A minibinder against the DsbD N-terminal domain-containing protein

The starting design is a 63-residue, three-helix minibinder that sits mainly against loops of its target, a bacterial thiol:disulfide interchange protein DsbD N-terminal domain-containing protein. All structures and outcomes described here are predictions of a structural model, plausible but not verified by experiment.

Target sequence: MKLLTFLFLILSADAQTAASPQGYVTIGTVQAVTLKQGQSADAVIPASVLKGHHIQANPATLPNLIATELTVEPLEGLVVGKMTYPKSKPWKLKTASKVIQTYEGNVVLKVNLASNNLKPGNYQLKGSLRYQACDEKNCFFPTSAPVVIPITVVK

Starting binder sequence: MTKREEFVIKMTEAIVEFANSENENKRHTAEYLIAMFKGALSGPLTEEEAEEYLAYIEEIKRK

Computed backbone of the complex, before any changes:
């Protein structure tokens, strides 16, 4: 009974608003991180979640869904330390019974960086914020926002 | 079989598997997958999108 009901409801697709193929998270301005040898510093990454949307927090409440995750490409001589995710808020999809932890609105992510003999100069650390967004009625497939962290290495 | 048809079959199978799981988290996940499925079916689904969605199904089943 429940399985057949799910199939009928799913296959009787209503004229619900289609998921946007574009992103639901905009990365704000990332200030350059200044690194001295033997020091660490946090990169501060502002992110704005589209109004009315929520992305699953890290760590995930429901592990089979996709948590928000920041990754960076390797850069020889750069040490990537702790990722700090923002404080989450409880939310649930209207039709769901389980409340999950999410991010919404304007949030800040941080990643700790240090130089291990990275030569002085200017660098661009490339990264990606992967996320899975939902609005009140729909969840969307995961996507990513590109992140660039400018780094100034000084003596 | 088209990638859209394959996606419909695989997503339905995944939702059924999750909804009938002894794992409570998977049962709750199924509720979110249903909303995702409805959203995907409400618009056009290109071959490229269908391939990405099939990959997503495999990823969530591994978790």
């Amino acid at each position: 009974m429940k399985l057949l009901t799910f199939l009928f409801l799913i296959l009787s697709a209503d004229a619900q608003t289609a998921a946007s193929p574009q992103g639901y998270v905009t990365i704000g301005t990332v200030q350059a991180v200044t690194l001295k040898q033997g020091q660490s510093a946090d990169a501060v990454i502002p992110a704005s979640v589209l109004k009315g949307h929520h992305i699953q927090a890290n760590p995930a409440t429901l592990p089979n869904l996709i948590a928000t995750e920041l990754t960076v490409e390797p850069l020889e001589g750069l040490v990537v330390g702790k990722m700090t995710y923002p404080k989450s808020k409880p939310w649930k999809l209207k039709t769901a019974s389980k409340v999950i932890q999410t991010y919404e609105g304007n949030v800040v992510l941080k990643v700790n960086l240090a130089s291990n003999n990275l030569k002085p100069g200017n660098y661009q650390l490339k990264g990606s914020l992967r996320y899975q967004a939902c609005d009140e009625k729909n969840c969307f497939f995961p996507t990513s926002a590109p992140v660039v962290i400018p780094i100034t290495v000084v003596k | 079989m088209t990638k859209r048809e394959e996606f419909v079959i695989k997503m339905t199978e995944a939702i059924v598997e999750f909804a009938n799981s002894e794992n409570e988290n998977k049962r709750h996940t199924a509720e979110y997958l249903i909303a995702m499925f409805k959203g995907a079916l409400s618009g056009p689904l290109t071959e490229e999108e269908a391939e990405e969605y099939l990959a997503y199904i495999e990823e969530i089943k591994r978790k």

Binder helix 2 places Y32 among target L62, L65, L93, A96, I100 and C139, with binder H28 and E31 hydrogen bonding to target S97 nearby. Helix 3 lays Y56 against target I66, Q132, F141 and P142, and pairs E59 with target R130. Target F141 is also flanked by binder F7, M36 and Y53. Binder V16, I34, F37, K38, L41 and S42 meet the target's N-terminal segment. Each candidate is compared with the parent, the best design up to that point, which is initially the starting design.

Candidate 1. The change is H28->Y in helix 2, where the histidine lies against target L62 and K98 and hydrogen bonds to S97. It is expected to make little difference. Tyrosine keeps both neighbours but gives up the hydrogen bond, and binder T29 loses touch with target N64. Either ring appears able to cover this patch.

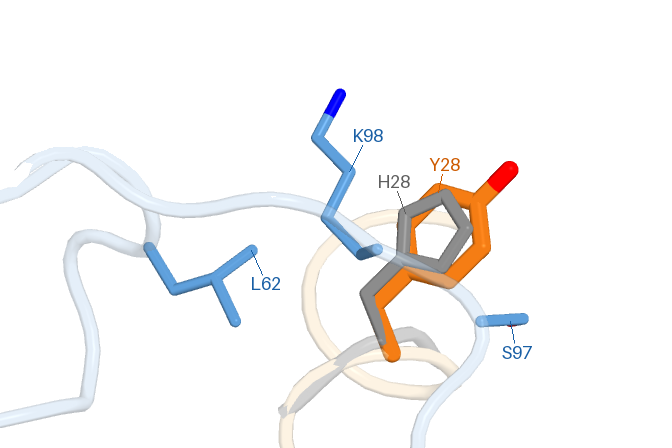
Binder H28->Y beside target L62, S97 and K98, with the old side chain in gray, the new one in orange and target residues in blue. Each close-up shows one of several predicted models, with close polar atoms joined by dashes; some don't hold up in repeat predictions, and the text doesn't count them.

Candidate 2. V16->K replaces a helix 1 valine that touches target L3. The score is essentially level with the parent's. The lysine finds no lasting partner on the target, and binder Y32 loses its contact with target C139. The hydrophobic contact with L3 probably contributes little.

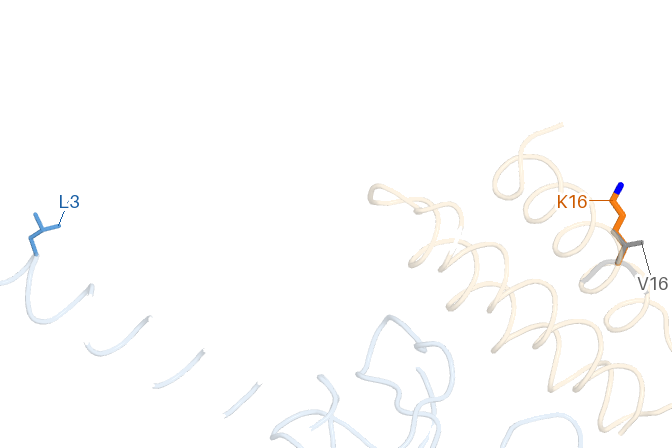
Binder V16->K, shown with target L3.

Candidate 3. F37 in helix 2 rests against target I10, and F37->L gives it a smaller, aliphatic side chain. Predicted binding is about the same. Leucine no longer reaches the target consistently, which suggests that this contact with the N-terminal segment is also dispensable.

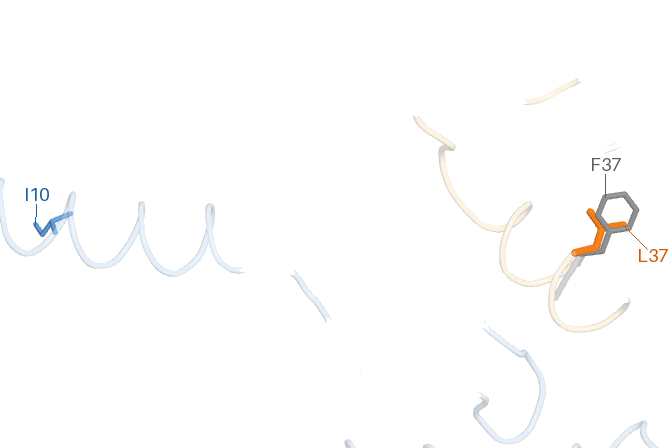
Binder F37->L, shown with target I10.

Candidate 4. M36->N and K63->R are made together. The helix 2 methionine touches target C139 and F141, and the C-terminal lysine touches target P63 and N64. The pair is expected neither to help nor to hurt. Asparagine leaves F141 but stays against C139 and hydrogen bonds to its backbone, while binder Y32 loses that residue. Arginine keeps the lysine's partners but brings its positive charge near target R130. A polar bond may be making up for lost hydrophobic contact at position 36.

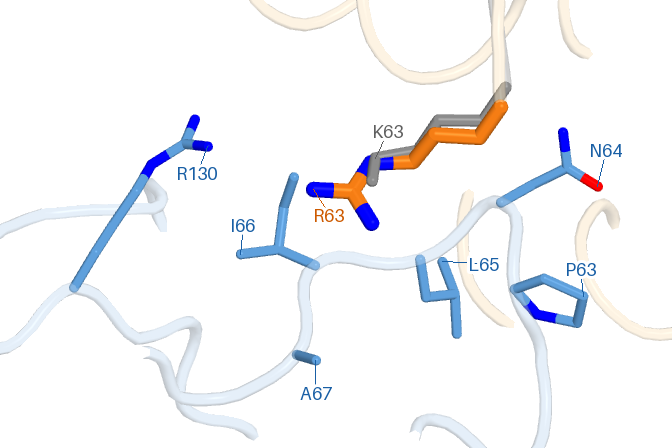
Binder K63->R, shown with target P63, N64, L65, I66, A67 and R130.

Candidate 5. Y56->W enlarges the helix 3 ring that lies against target I66, Q132, F141 and P142 and hydrogen bonds to Q132. This candidate is expected to be a weaker binder. Tryptophan retains only I66 and P142. Binder Y32 also loses target C139, and binder E59 loses target I66. The larger ring probably cannot settle into the space that tyrosine fills beside F141.

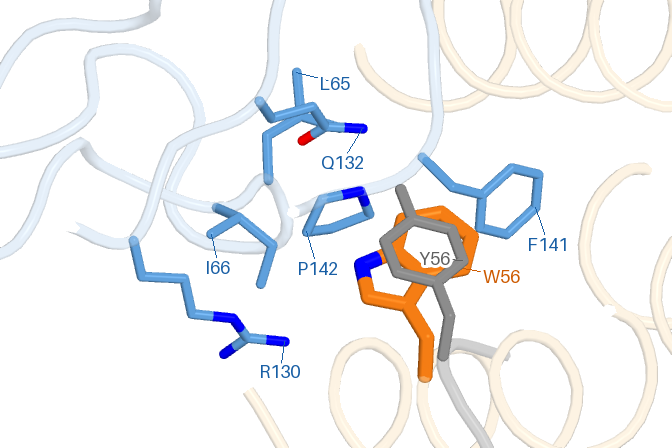
Binder Y56->W, shown with target L65, I66, R130, Q132, F141 and P142.

Candidate 6. K63->R is now made alone, at the terminal residue that touches target P63 and N64. The score scarcely moves. Arginine keeps those contacts, reaches target I66 and hydrogen bonds to the P63 backbone, but again sits near target R130. Repulsion between the like charges may cancel the gains.

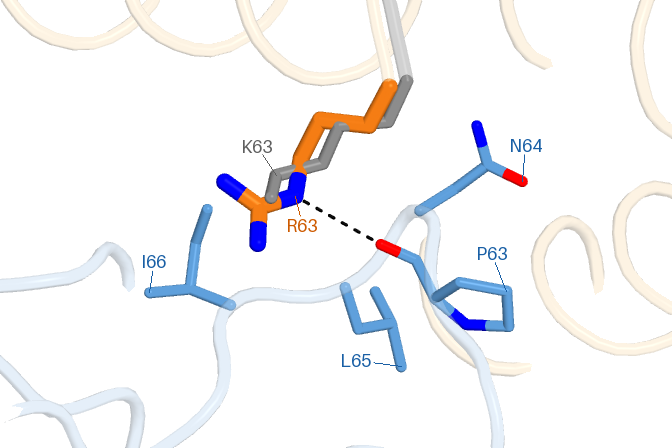
Binder K63->R, shown with target P63, N64, L65 and I66.

Candidate 7. Y53->Q exchanges a helix 3 aromatic that touches target F141 for a polar amide. No appreciable effect on binding is expected. Glutamine still lies against F141, so this contact does not seem to require a ring.

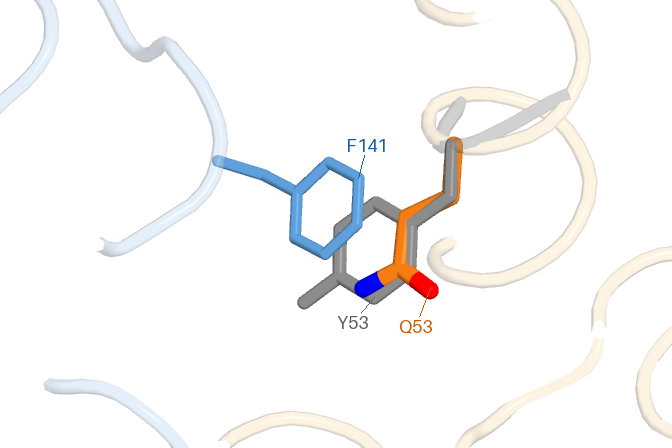
Binder Y53->Q beside target F141, with the old binder laid onto the new pose.

Candidate 8. N25, early in helix 2, sits against target L62 and P63, and the change is N25->D. Candidate and parent are comparable by the score. Aspartate holds the same contacts, although binder T29 loses target N64. The side chains are alike in shape, and the added charge forms no salt bridge with the target.

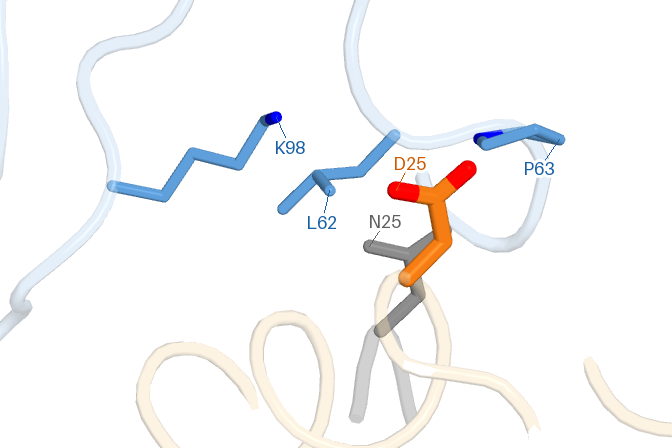
Binder N25->D, shown with target L62, P63 and K98.

Candidate 9. G43->P alters the loop after helix 2, where the glycine has no persistent contact with the target. The predicted effect is negligible. Proline makes no such contact either, and the loop apparently tolerates its more restricted backbone. None of the changes so far is carried forward.

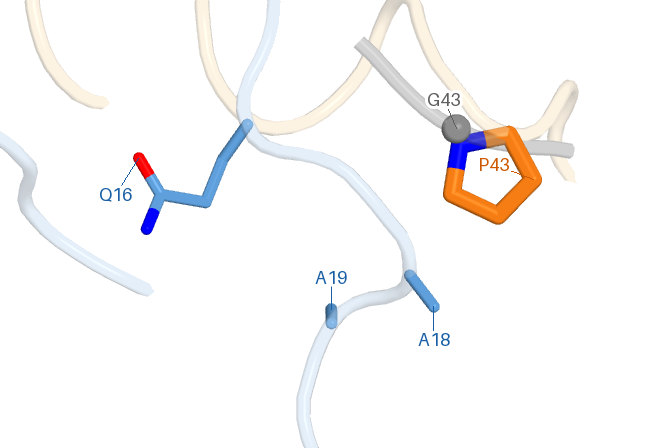
Binder G43->P, shown with target Q16, A18 and A19.

Candidate 10. Y53->K puts a long, positively charged side chain in place of the tyrosine beside target F141. The candidate is superior by the score and becomes the parent. Lysine still lies against F141, presumably through its aliphatic stem. Binder Y56 fits less closely against target Q132, though their hydrogen bond survives, and binder E59 loses target I66. These contacts do not explain the gain. Since glutamine was neutral, removing the ring is unlikely to be the whole reason.

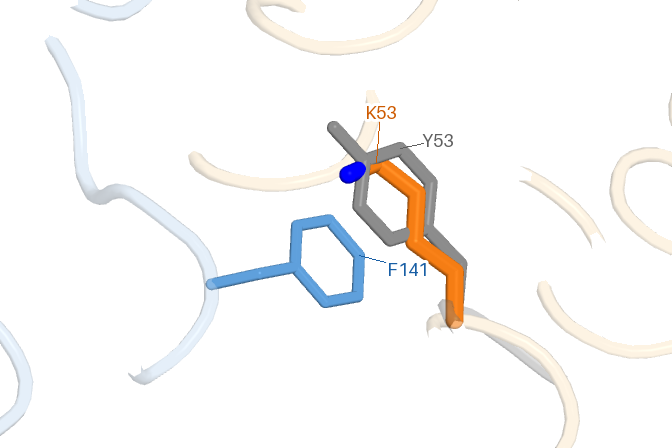
Binder Y53->K, shown with target F141.

Candidate 11. E31->A and I34->V both shorten helix 2 side chains. The glutamate touches target A96 and hydrogen bonds to the side chain and backbone of S97, while the isoleucine has no regular target partner in this parent. Together they leave predicted binding much as it was. Alanine keeps only A96, and valine stays clear of the target. Binder H28 also loses its bond to target S97, and binder N25 and T29 lose target L62 and N64, respectively. Meanwhile binder A35 gains target C139, Y56 gains Q132 and K63 gains P63. The bonds to S97 thus seem dispensable, perhaps because the interface readjusts.

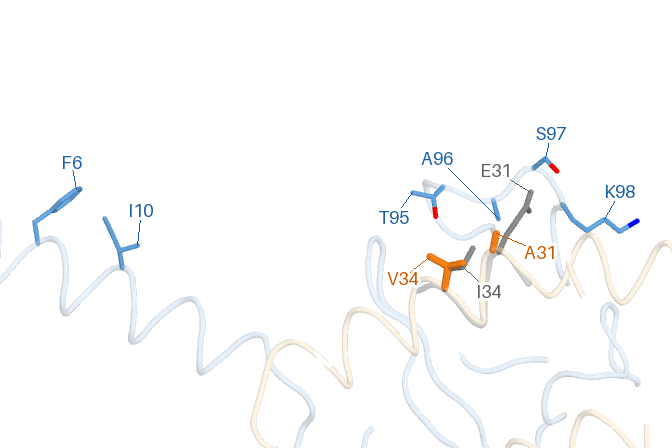
Binder E31->A and I34->V, shown with target F6, I10, T95, A96, S97 and K98.

Candidate 12. E59->N replaces the helix 3 glutamate that forms a salt bridge with target R130. The change is expected to hurt. Asparagine, shorter and uncharged, only grazes target I66. Loss of the charge pair is the likely cause.

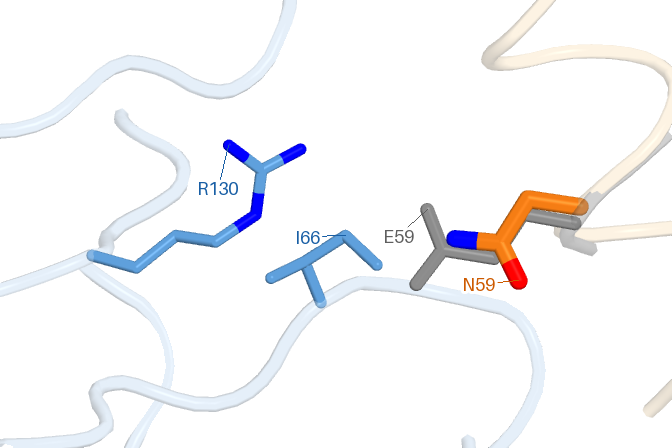
Binder E59->N, shown with target I66 and R130.

Candidate 13. Y32->F and G39->N are combined in helix 2. The tyrosine sits among target L62, L65, L93, A96, I100 and C139 and hydrogen bonds to the backbone of L93 and K98, while the glycine just brushes target N138. The result is expected to be a stronger binder, and both changes join K53 in the new parent. Phenylalanine keeps the same hydrophobic neighbours without the hydrogen bonds, and asparagine lies against target N138 and F140. A ring with no hydroxyl may suit this largely nonpolar pocket, or the added contact at position 39 may be responsible. Neither change is tested alone, so the credit cannot be assigned.

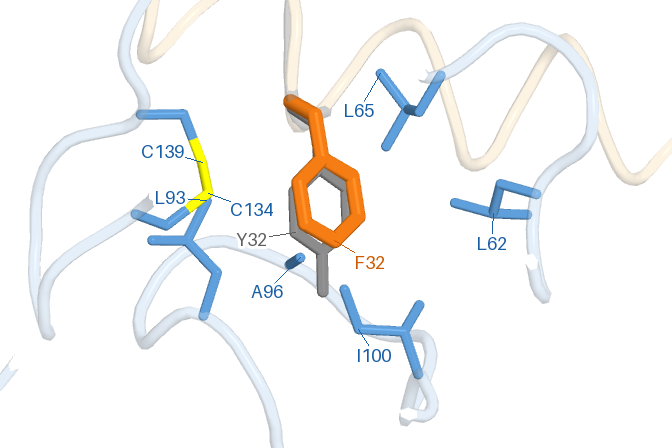
Binder Y32->F, shown with target L62, L65, L93, A96, I100, C134 and C139.

Candidate 14. S42->T and G43->Y fall at the end of helix 2 and in the following loop, where neither parent residue holds a contact with the target. By the score, the candidate is on a par with the parent. Threonine remains unengaged, while tyrosine reaches target S20. That peripheral contact appears to add little.

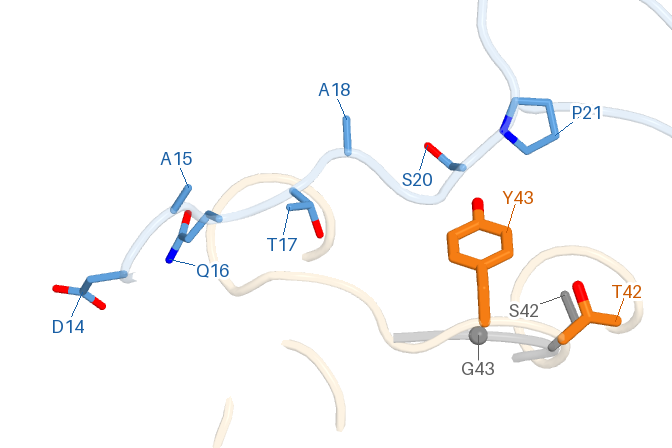
Binder S42->T and G43->Y, shown with target D14, A15, Q16, T17, A18, S20 and P21.

Candidate 15. S42->L is paired with Y56->F. The serine has no settled target partner, whereas the tyrosine touches target I66, F141 and P142 and hydrogen bonds to Q132. Binding is expected to stay about level. Leucine gains nothing, and binder T29 loses target N64. Phenylalanine gives up the hydrogen bond but keeps the hydrophobic neighbours, including the F141 that tryptophan lost. The fit of the ring probably matters more at position 56 than the hydroxyl does.

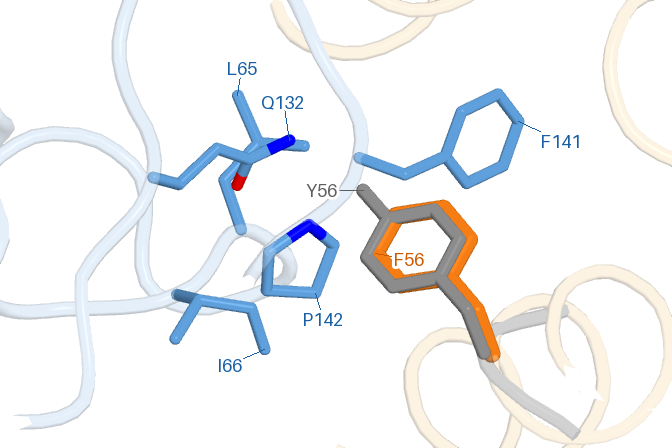
Binder Y56->F, shown with target L65, I66, Q132, F141 and P142.

Candidate 16. A35->E lengthens a helix 2 residue that makes only glancing contact with target L93, T95, K137 and C139. No clear difference in score results. Glutamate lies along L93 and T95 and hydrogen bonds to T95. The cost of confining a flexible, charged side chain may offset these contacts.

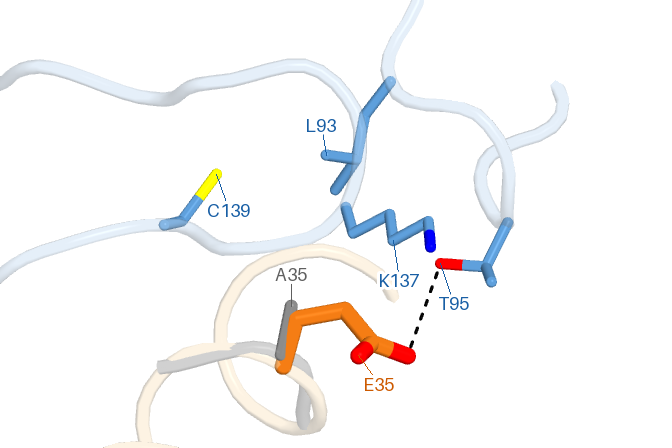
Binder A35->E, shown with target L93, T95, K137 and C139.

Candidate 17. A35->I puts a branched hydrophobic residue at the same position, where alanine skims target L93, T95, K137 and C139. This is expected to leave binding largely unchanged. Isoleucine settles against target N138 instead. The site seems to accept a medium-sized side chain without rewarding it.

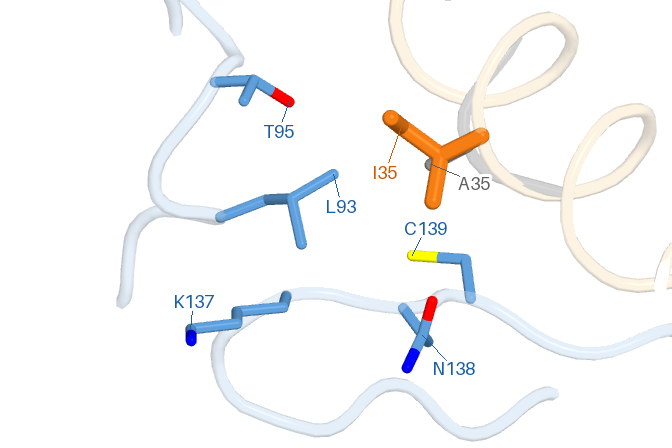
Binder A35->I, shown with target L93, T95, K137, N138 and C139.

Candidate 18. A35->F places an aromatic ring where the alanine lightly meets target L93, T95, K137 and C139. The candidate is inferior by the score. Phenylalanine lies against L93 and T95, as glutamate did without penalty, so the contacts alone do not account for the loss. A broad, rigid ring may be harder to accommodate between these target loops than glutamate or isoleucine.

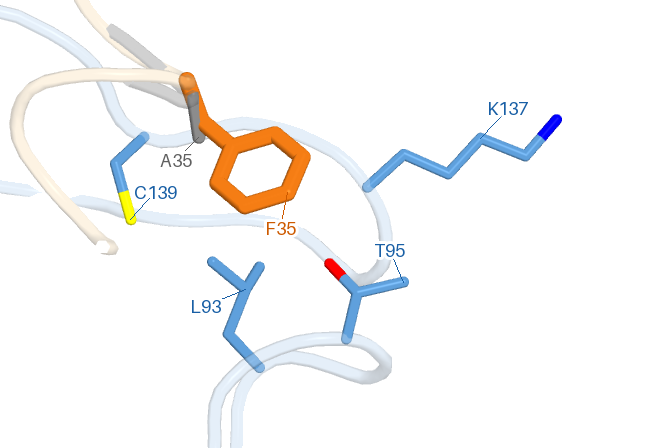
Binder A35->F, shown with target L93, T95, K137 and C139.

Candidate 19. F7->N in helix 1 accompanies T29->V in helix 2. The phenylalanine touches target F141, and the threonine touches target N64 and L65. The combination is expected to be a much weaker binder. Asparagine loses hold of the target, whereas valine keeps the threonine's partners and adds target L62, and binder Y56 moves against target Q132. Removing the aromatic contact with F141, perhaps also loosening the binder's core, is the more plausible cause. The changes are not separated, however, and the missing threonine hydroxyl could contribute.

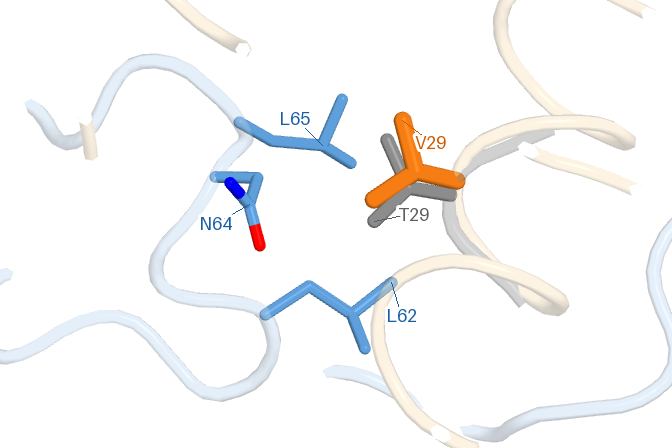
Binder T29->V, shown with target L62, N64 and L65.

The best design overall is candidate 13, which carries Y32->F, G39->N and Y53->K. It is far superior to the starting design by the score, and its interface is predicted with confidence.

Final binder sequence: MTKREEFVIKMTEAIVEFANSENENKRHTAEFLIAMFKNALSGPLTEEEAEEKLAYIEEIKRK

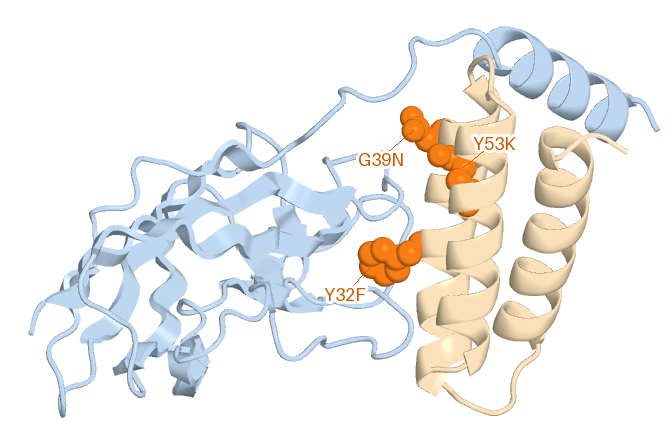
The whole final complex, with the target in pale blue, the binder in pale orange and the side chains that differ from the start as orange spheres.

The predictions favor a binder built around two hydrophobic patches and a salt bridge. The pocket of target L62, L65, L93, A96, I100 and C139 holds an aromatic ring at binder position 32, with phenylalanine preferred in combination with N39 against target N138 and F140. The patch of target I66, F141 and P142 takes tyrosine or phenylalanine at binder position 56. Beside target F141, lysine is favored at binder position 53, and binder F7 is probably worth keeping. Target R130 calls for an acidic partner at binder position 59. Binder F18 and I60 also meet target N64, but neither is varied here.

The hydrogen bonds to target S97 and Q132 appear optional, and the final design has no sustained contact with the target's N-terminal segment. The predictions disfavor tryptophan at binder position 56, phenylalanine at 35, asparagine in place of E59, and the combination of F7->N with T29->V.